# A nanobody against a Streptomyces putative restriction endonuclease domain

The target was a putative restriction endonuclease domain-containing protein from Streptomyces, and the binder was a 119-residue nanobody.

Target sequence: MTATGVTVGGHLRHARARSRPMSAQPVESSRPTVTYQQLRELAEEFEAVAENRDHVARADITNQEITVHMMSPSKKHGRIVVMIARQIENQDETAFTSAECRVDHPGLGMCRTADLLVMEQEAYEREADDDFAVFAPDASVAFEVVSPSNPSNDHVTKLRDYPRMGIPVYVIVDPRDGTITVHSGPDTSAGEPSYADTPRRYKFGDTVEVGRWTLETDGFPRYRC

Starting design: QVQLQESGGGLVQAGGSLRLSCAASGYTSSIDIMGWYRQAPGKEREFVAAIFWNDIKIYADSVKGRFTISRDNAKNTVYLQMNSLKPEDTAVYYCAALNYRRGSTFDYWGQGTQVTVSS

Here is the predicted structure of the unmutated complex.
């Protein structure tokens, strides 16, 4: 029996890794540090291996580890993403949106996936040849639309990761309770990275300000219990 | 030919711990990735954790921070330490292995071990 029929790339052909250090001083076991590029390649390949009929797999990279998020398709989740993307692009010909968009910071060894990313045209043109990810400081806005079950609290961990990665605006849309929260002012000067501005909070039905754009949210669906 | 045998499943209360083992035998020198999948009744088999030839570890988000994968290369054995177990972790857990070949999917599967977490 095979799992999903997914393909793993040729980079996995090398001999098994050794887990013991070569160094004599200090005497301890340490693993070779893999490069961020190696982590990117494995993360992308393993998404295909990990997904199944009912779930789409998306891989994140932090702290030299890959985390796979298994997401069930949801019509309401996808509808909200489309509604946001259409409104922003209709308001502003220089704004580009990308759904299910990887955003990374190679210097920090971090990669996350936004449900929707908004970029300026100039940033989009700089990123056009990198099919893997957008460099996080080039993003204008990252959106997260919270999933119905949300077992991972992914939107919460992004409150720390996104300001560290330099994403200027982060918006959490939560169809479970019909709320929208806009975070801004990334600040890494204190010990823990955060969005330093007071969050702006809205309900579905409000006109929401996100950077220079506005969103009409009266058509956003809610999840049922 | 590779054979995988899981052990360590059982019944445990929520909040408890179990340690699964998967021993590989046969032509194990060609195995580059070993890992764990699980399947609850009526659901598709889903990824849990894997460990690569270069010691990179991958976790499903639903288990990260609670489960730890490790291996003992001398014994060709992979372990899954499961802490802070929840009722939703109840499933048959399958060990899987991927041969070191281009374009391969997981080629080898164990028969599974039941894990039941009571509330």
């Amino acid at each position: 029996m095979t799992a999903t029929g997914v393909t793993v790339g040729g980079h996995l052909r090398h001999a098994r890794a050794r887990s013991r250090p070569m160094s004599a001083q200090p005497v301890e076991s340490s693993r070779p540090t893999v490069t961020y590029q190696q982590l990117r390649e494995l993360a992308e390949e393993f998404e295909a291996v990990a997904e199944n009929r009912d779930h789409v797999a998306r891989a994140d990279i932090t702290n030299q580890e890959i985390t796979v998020h298994m997401m069930s398709p949801s019509k309401k989740h996808g509808r909200i993403v489309v509604m946001i993307a259409r409104q922003i692009e209709n308001q502003d010909e220089t704004a580009f949106t990308s759904a299910e968009c990887r955003v990374d910071h190679p210097g920090l060894g971090m990669c996350r996936t936004a449900d929707l990313l908004v970029m300026e045209q100039e940033a989009y043109e700089r990123e056009a040849d990198d099919d893997f990810a957008v460099f996080a400081p080039d993003a204008s806005v990252a959106f997260e639309v919270v999933s119905p079950s949300n077992p991972s609290n992914d939107h919460v961990t992004k409150l720390r990761d996104y300001p560290r990665m330099g994403i200027p605006v982060y918006v959490i849309v939560d169809p479970r309770d019909g709320t929208i929260t806009v975070h801004s002012g990334p600040d890494t000067s204190a010990g823990e990275p955060s969005y330093a501005d007071t969050p702006r909070r809205y309900k579905f039905g409000d006109t929401v300000e996100v950077g220079r754009w506005t969103l009409e949210t009266d058509g956003f669906p809610r999840y049922r219990c | 030919q590779v054979q995988l045998q899981e052990s360590g499943g059982g019944l445990v209360q929520a909040g408890g711990s179990l340690r699964l083992s998967c021993a590989a035998s046969g032509y194990t020198s060609s195995i580059d990735i070993m890992g764990w999948y699980r399947q609850a009744p009526g659901k598709e088999r889903e990824f849990v954790a894997a460990i690569f030839w270069n010691d990179i570890k991958i976790y499903a988000d639903s288990v990260k921070g609670r489960f730890t994968i490790s291996r003992d290369n001398a014994k060709n054995t992979v372990y899954l330490q499961m802490n802070s177990l929840k009722p939703e972790d109840t499933a048959v857990y399958y060990c899987a292995a991927l041969n070191y070949r281009r374009g391969s999917t997981f080629d080898y599967w164990g028969q599974g071990t039941q894990v039941t977490v009571s509330s």

All structures and outcomes described here were predicted by computation and assessed at the binding interface, not measured. Numbering is sequential along each chain and follows no antibody scheme.

The starting nanobody gathered F47, A50, F52, I58 and F106 around F46, on a helix of the target. The backbones of its Y59 and D61 paired with the target strand carrying I66 and V68. Binder E44 and K64 formed salt bridges with target R53 and E65, respectively, while all three CDR loops touched the target's N-terminal region. Each design was made from, and compared with, the best so far, called the template.

## G103→K

Relative to the template, this CDR3 variant was predicted to bind about the same. Glycine had no stable partner, whereas lysine formed a salt bridge with target E45. The pose shifted, and binder Y100 traded contact with target R13 for a hydrogen bond to E45. Gains and losses may have cancelled, and the swap was not kept.

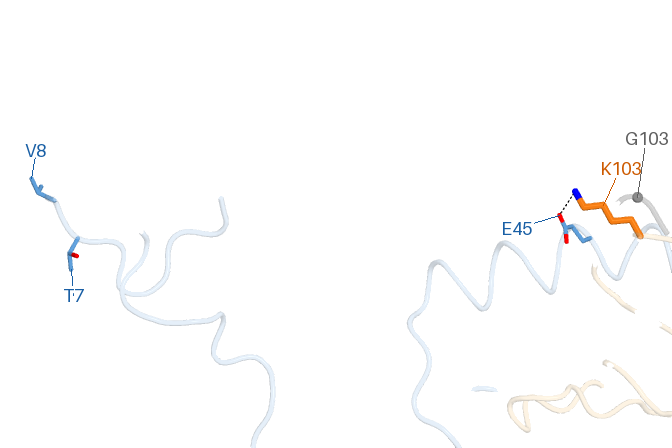
G103→K with target T7, V8 and E45, showing the old side chain in gray, the new in orange and target residues in blue. Throughout, dashed lines are the polar contacts of just the one model drawn; the text counts only contacts that most of the models share.

## K57→W + I58→V

Bearing these CDR2 swaps, the nanobody was predicted to bind far less strongly. Binder K57 had lain near the like-charged target R31, and I58 against target F46 and I66. The variant could not be placed reliably, so its contacts offered no explanation. The template stood.

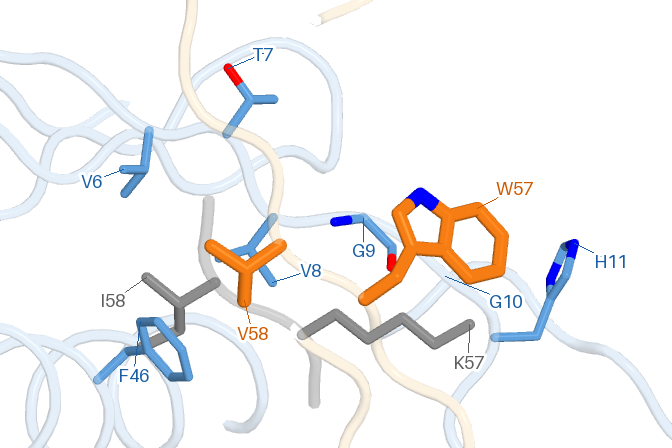
K57→W + I58→V with target V6 through H11 and F46.

## I31→Q + A50→Y + S104→V

In this variant, modelled recognition was far poorer. Binder I31 had made a backbone hydrogen bond to target R16, A50 had touched target F46, and S104 had grazed target V6 through V8. No dependable pose emerged. Tyrosine may have crowded the space beside F46, but that swap was not tested alone. All three were dropped.

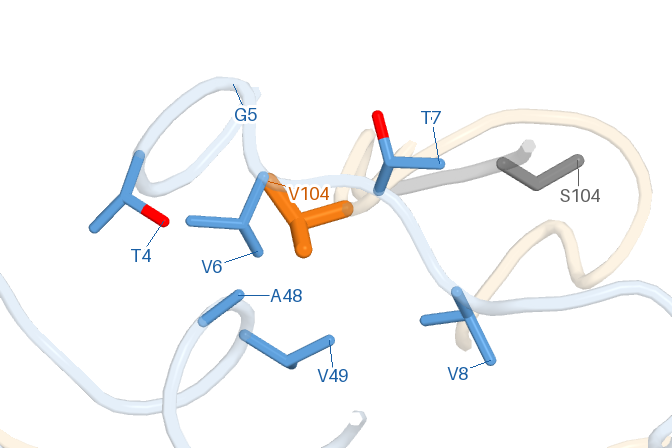
S104→V laid onto the template's pose, with target T4 through V8, A48 and V49.

## I33→V + I58→E + G103→D

Compared with the template, this design was expected to bind far worse and was discarded. Binder I33 and G103 had lacked steady contacts, but I58 had rested on target F46 and I66. Burying a carboxylate there would plausibly be costly, although an uncertain pose and simultaneous swaps left the cause open.

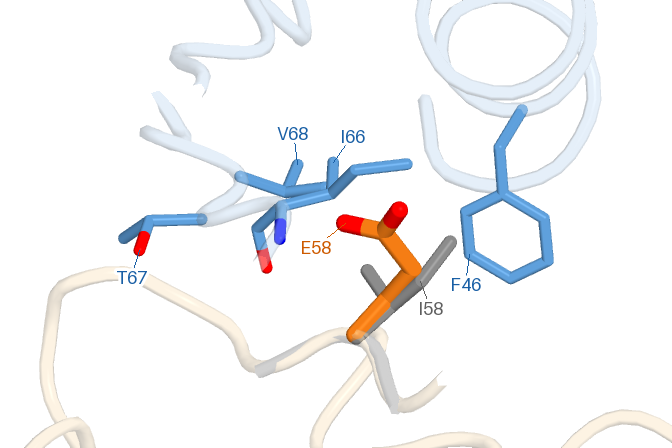
I58→E laid onto the template's pose, with target F46, I66, T67 and V68.

## I58→V

With this swap alone, the nanobody was expected to bind more strongly. Valine, one carbon smaller, still met target F46 and I66. The pose shifted, bringing binder I33, I56 and L98 against target F46, I66 and V49, respectively, while binder Y100 left target R13. The smaller side chain may have let its neighbours settle closer. This design became the template.

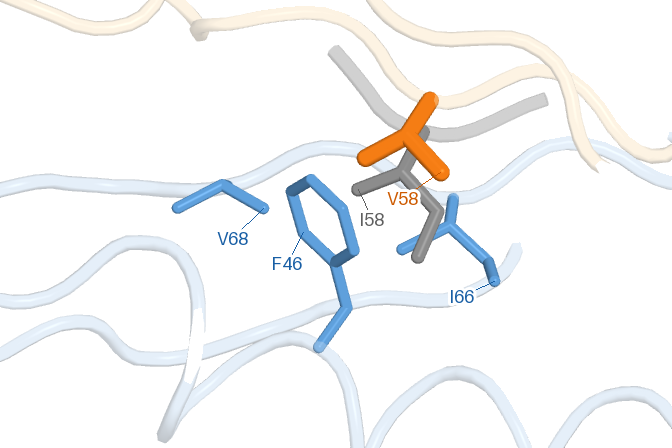
I58→V with target F46, I66 and V68.

## F52→L + Y100→R

Predicted recognition improved in this variant. Leucine preserved the phenylalanine's contacts with target L42 and F46. In CDR3, where tyrosine had only brushed target E45, arginine formed a salt bridge. Binder Y37 also gained a hydrogen bond to the backbone of target V49, while binder I56 lost target I66. Charge pairing was a plausible contributor, though neither swap was isolated. Both were carried forward.

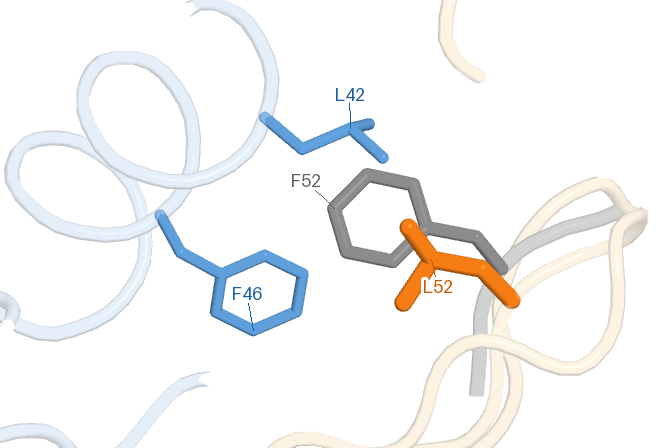
F52→L with target L42 and F46.

## V58→M + L98→W

Against the new template, this design was predicted to bind worse. Methionine retained target F46 and I66, and tryptophan reached target E45, F46 and V49, where leucine by now had no steady contact. However, the pose moved and binder L52 lost target F46. The longer methionine may have disturbed the fit. The pair was set aside.

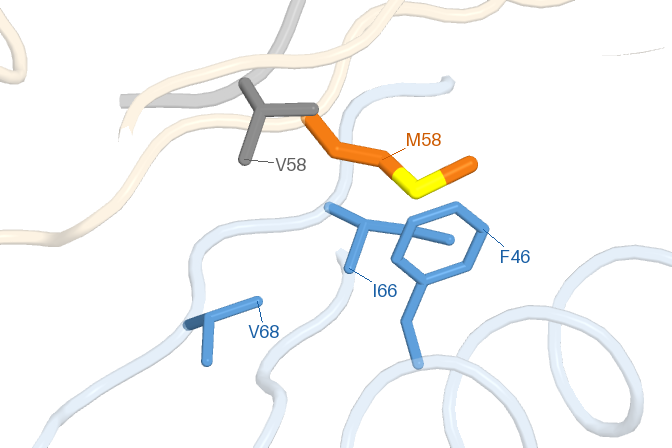
V58→M with target F46, I66 and V68.

## L52→P + K57→R + L98→G

Carrying these swaps, the nanobody bound with roughly unchanged computed strength. In a shifted pose, proline held target L42 but lost F46, arginine kept the backbone hydrogen bond that K57 now made to target I66, and glycine, like leucine, had no regular partner. None was adopted.

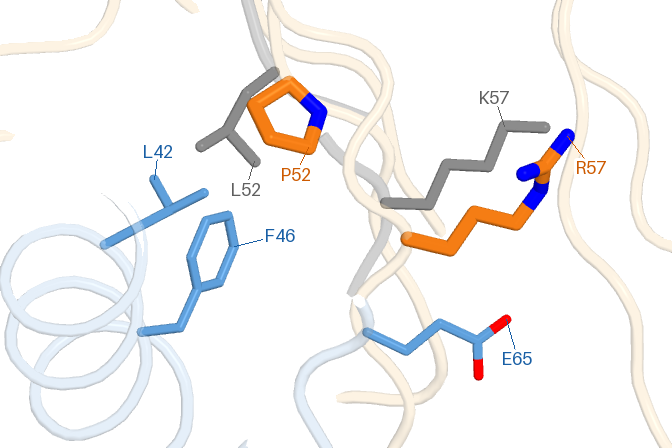
L52→P + K57→R with target L42, F46 and E65.

## S104→V

In this CDR3 variant, predicted recognition about equalled the template's. Serine had skimmed target V49, and valine leaned on target E45 as the pose shifted. A small nonpolar group beside an acidic residue apparently added little, and serine stayed.

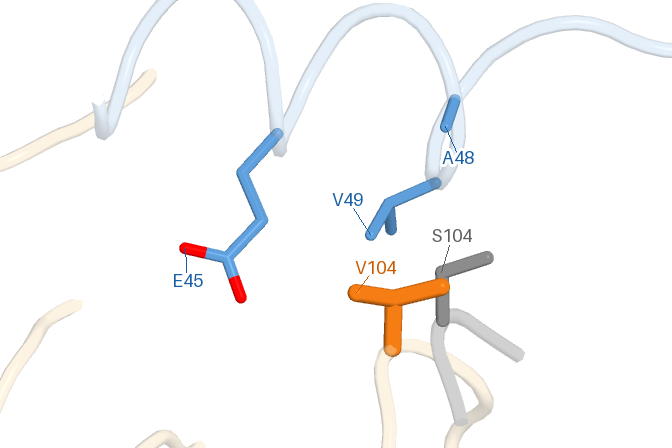
S104→V with target E45, A48 and V49.

## K57→R

Relative to the template, this design was expected to bind about the same. The pose shifted, but the hydrogen bond to target I66 persisted. That bond joined backbone atoms, which may explain why either basic side chain served. Lysine was retained.

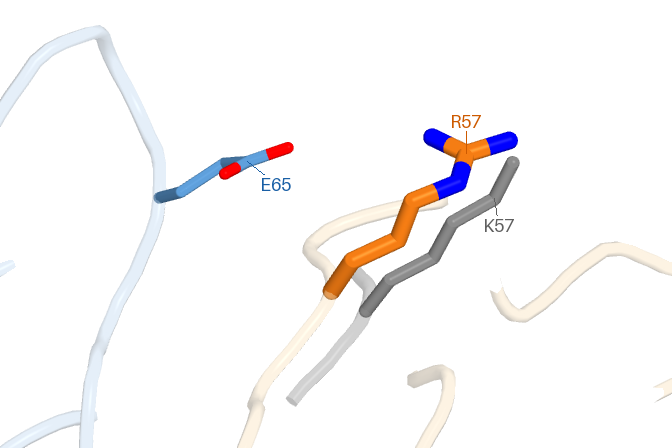
K57→R with target E65.

## V58→N + Y59→N + R100→F

With these swaps, the nanobody was predicted to bind much less strongly, and no reliable pose was found. Binder V58 had contacted target F46 and I66, Y59 had lain against target E65 while pairing with the strand, and R100 had bridged to target E45. Losing nonpolar surface and a charge pair together was a likely cause. The template was unchanged.

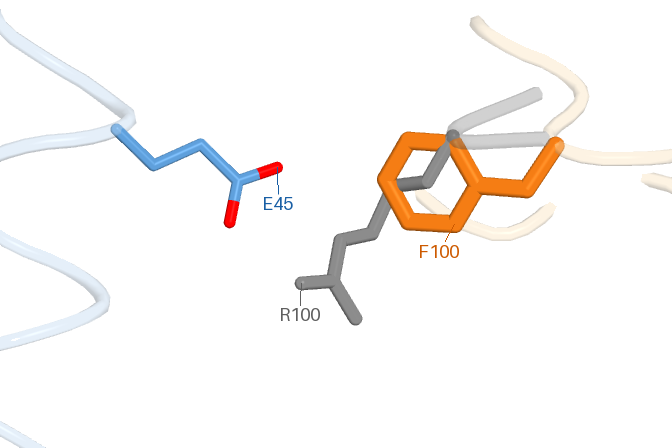
R100→F laid onto the template's pose, with target E45.

## D55→G + L98→W + F106→W

Here, modelled recognition improved over the template. Binder position 55 had no steady contact before or after. As the pose shifted, W98 engaged target F46 and V49, and W106 added F46 to the V49 contact that phenylalanine had made. The broad indole rings probably covered this nonpolar patch more fully, though no swap could be credited alone. W98 had also appeared with M58 in a design predicted to be weaker, suggesting that the accompanying swaps mattered. All three entered the template.

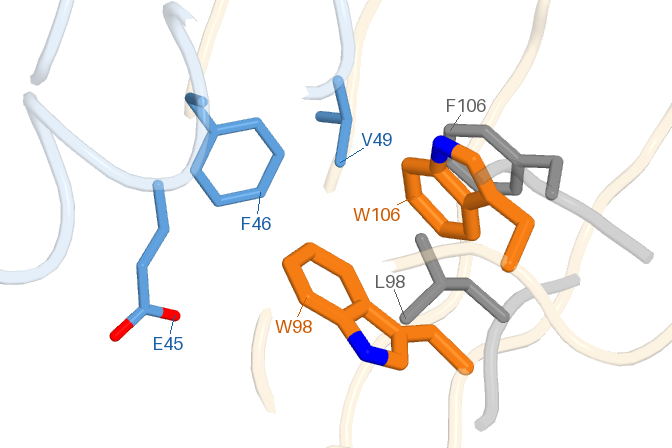
L98→W + F106→W with target E45, F46 and V49.

## I33→V

This CDR1 variant was predicted to bind about as well as the template. Valine reached target F46 just as isoleucine had, so the extra carbon seemed dispensable. Isoleucine remained.

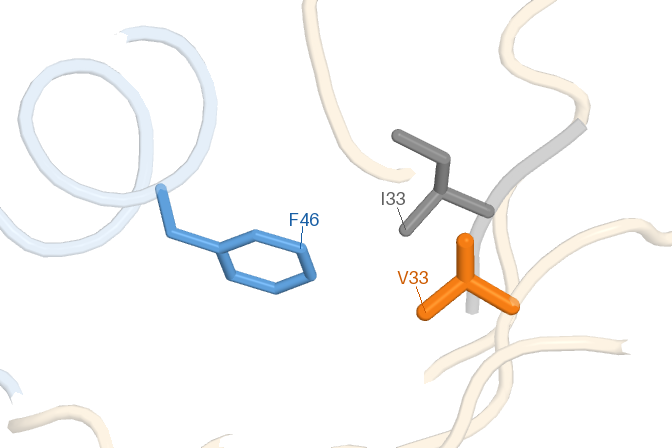
I33→V with target F46.

## K57→W

Bearing this swap, the nanobody was expected to bind less strongly. The backbone bond to target I66 survived, and binder T105 gained contact with target V49 in a shifted pose, so the contacts did not explain the decline. The result suggested that W57 had also contributed to the earlier loss alongside V58. It was rejected.

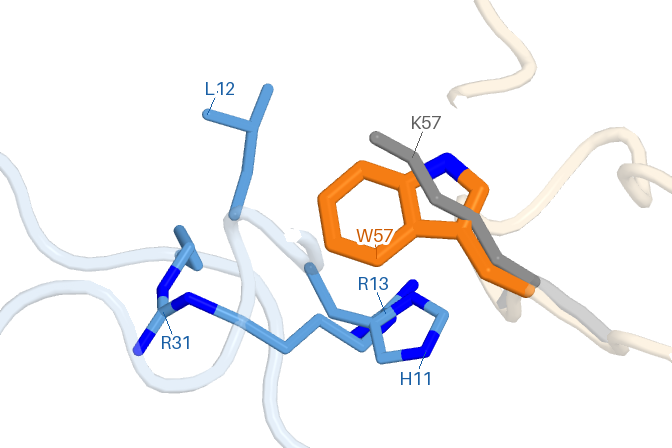
K57→W with target H11, L12, R13 and R31, the template laid onto the new pose.

## S104→V

With this swap repeated on the tryptophan-bearing template, computed recognition was about equal. Valine again exchanged a glancing touch on target V49 for contact with E45, and was not kept.

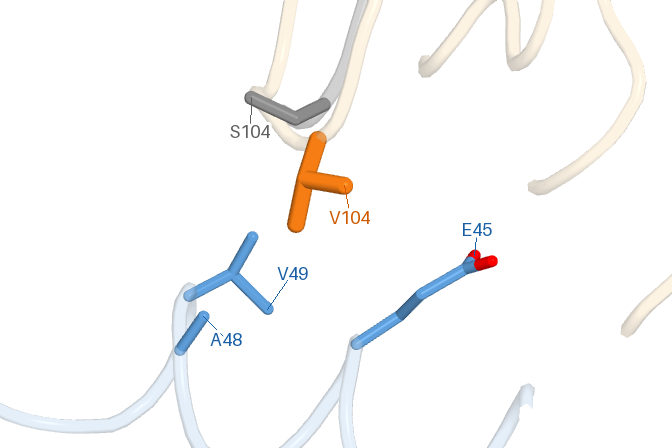
S104→V with target E45, A48 and V49, the template laid onto the new pose.

## The final design

The best design combined F52→L + D55→G + I58→V + L98→W + Y100→R + F106→W. It was predicted to bind far better than the start, with a confidently modelled interface.

Final sequence: QVQLQESGGGLVQAGGSLRLSCAASGYTSSIDIMGWYRQAPGKEREFVAAILWNGIKVYADSVKGRFTISRDNAKNTVYLQMNSLKPEDTAVYYCAAWNRRRGSTWDYWGQGTQVTVSS

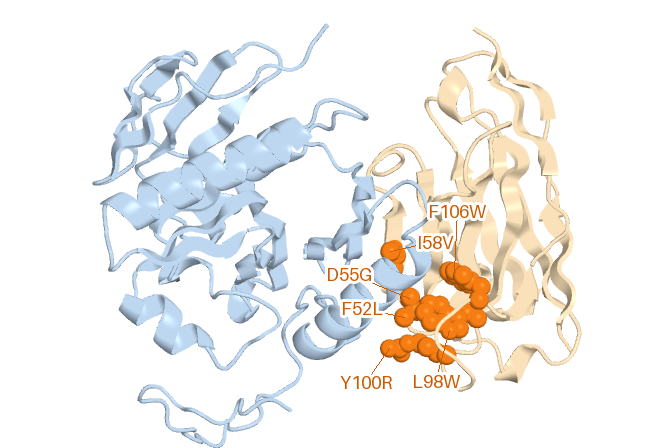
The final complex, with the target pale blue, the binder pale orange and side chains that differ from the start as orange spheres.

## What this target wants

The predictions favored a nonpolar enclosure around target F46 and V49. Binder I33, F47, A50, L52 and V58 surrounded F46, while W98 and W106 reached both residues. At binder position 58, compact valine was preferred to isoleucine, the only gain traced to a single swap. Beside this core, the favored design paired the backbones of binder 57, 59 and 61 with target I66 and V68, and set a positive side chain at binder 100 against target E45.

The predictions accepted lysine or arginine at binder 57 but disfavored tryptophan. Less certainly, because these swaps came in groups, they argued against polar, charged or longer side chains at binder 58, bulk at 50, and giving up Y59 and R100 together.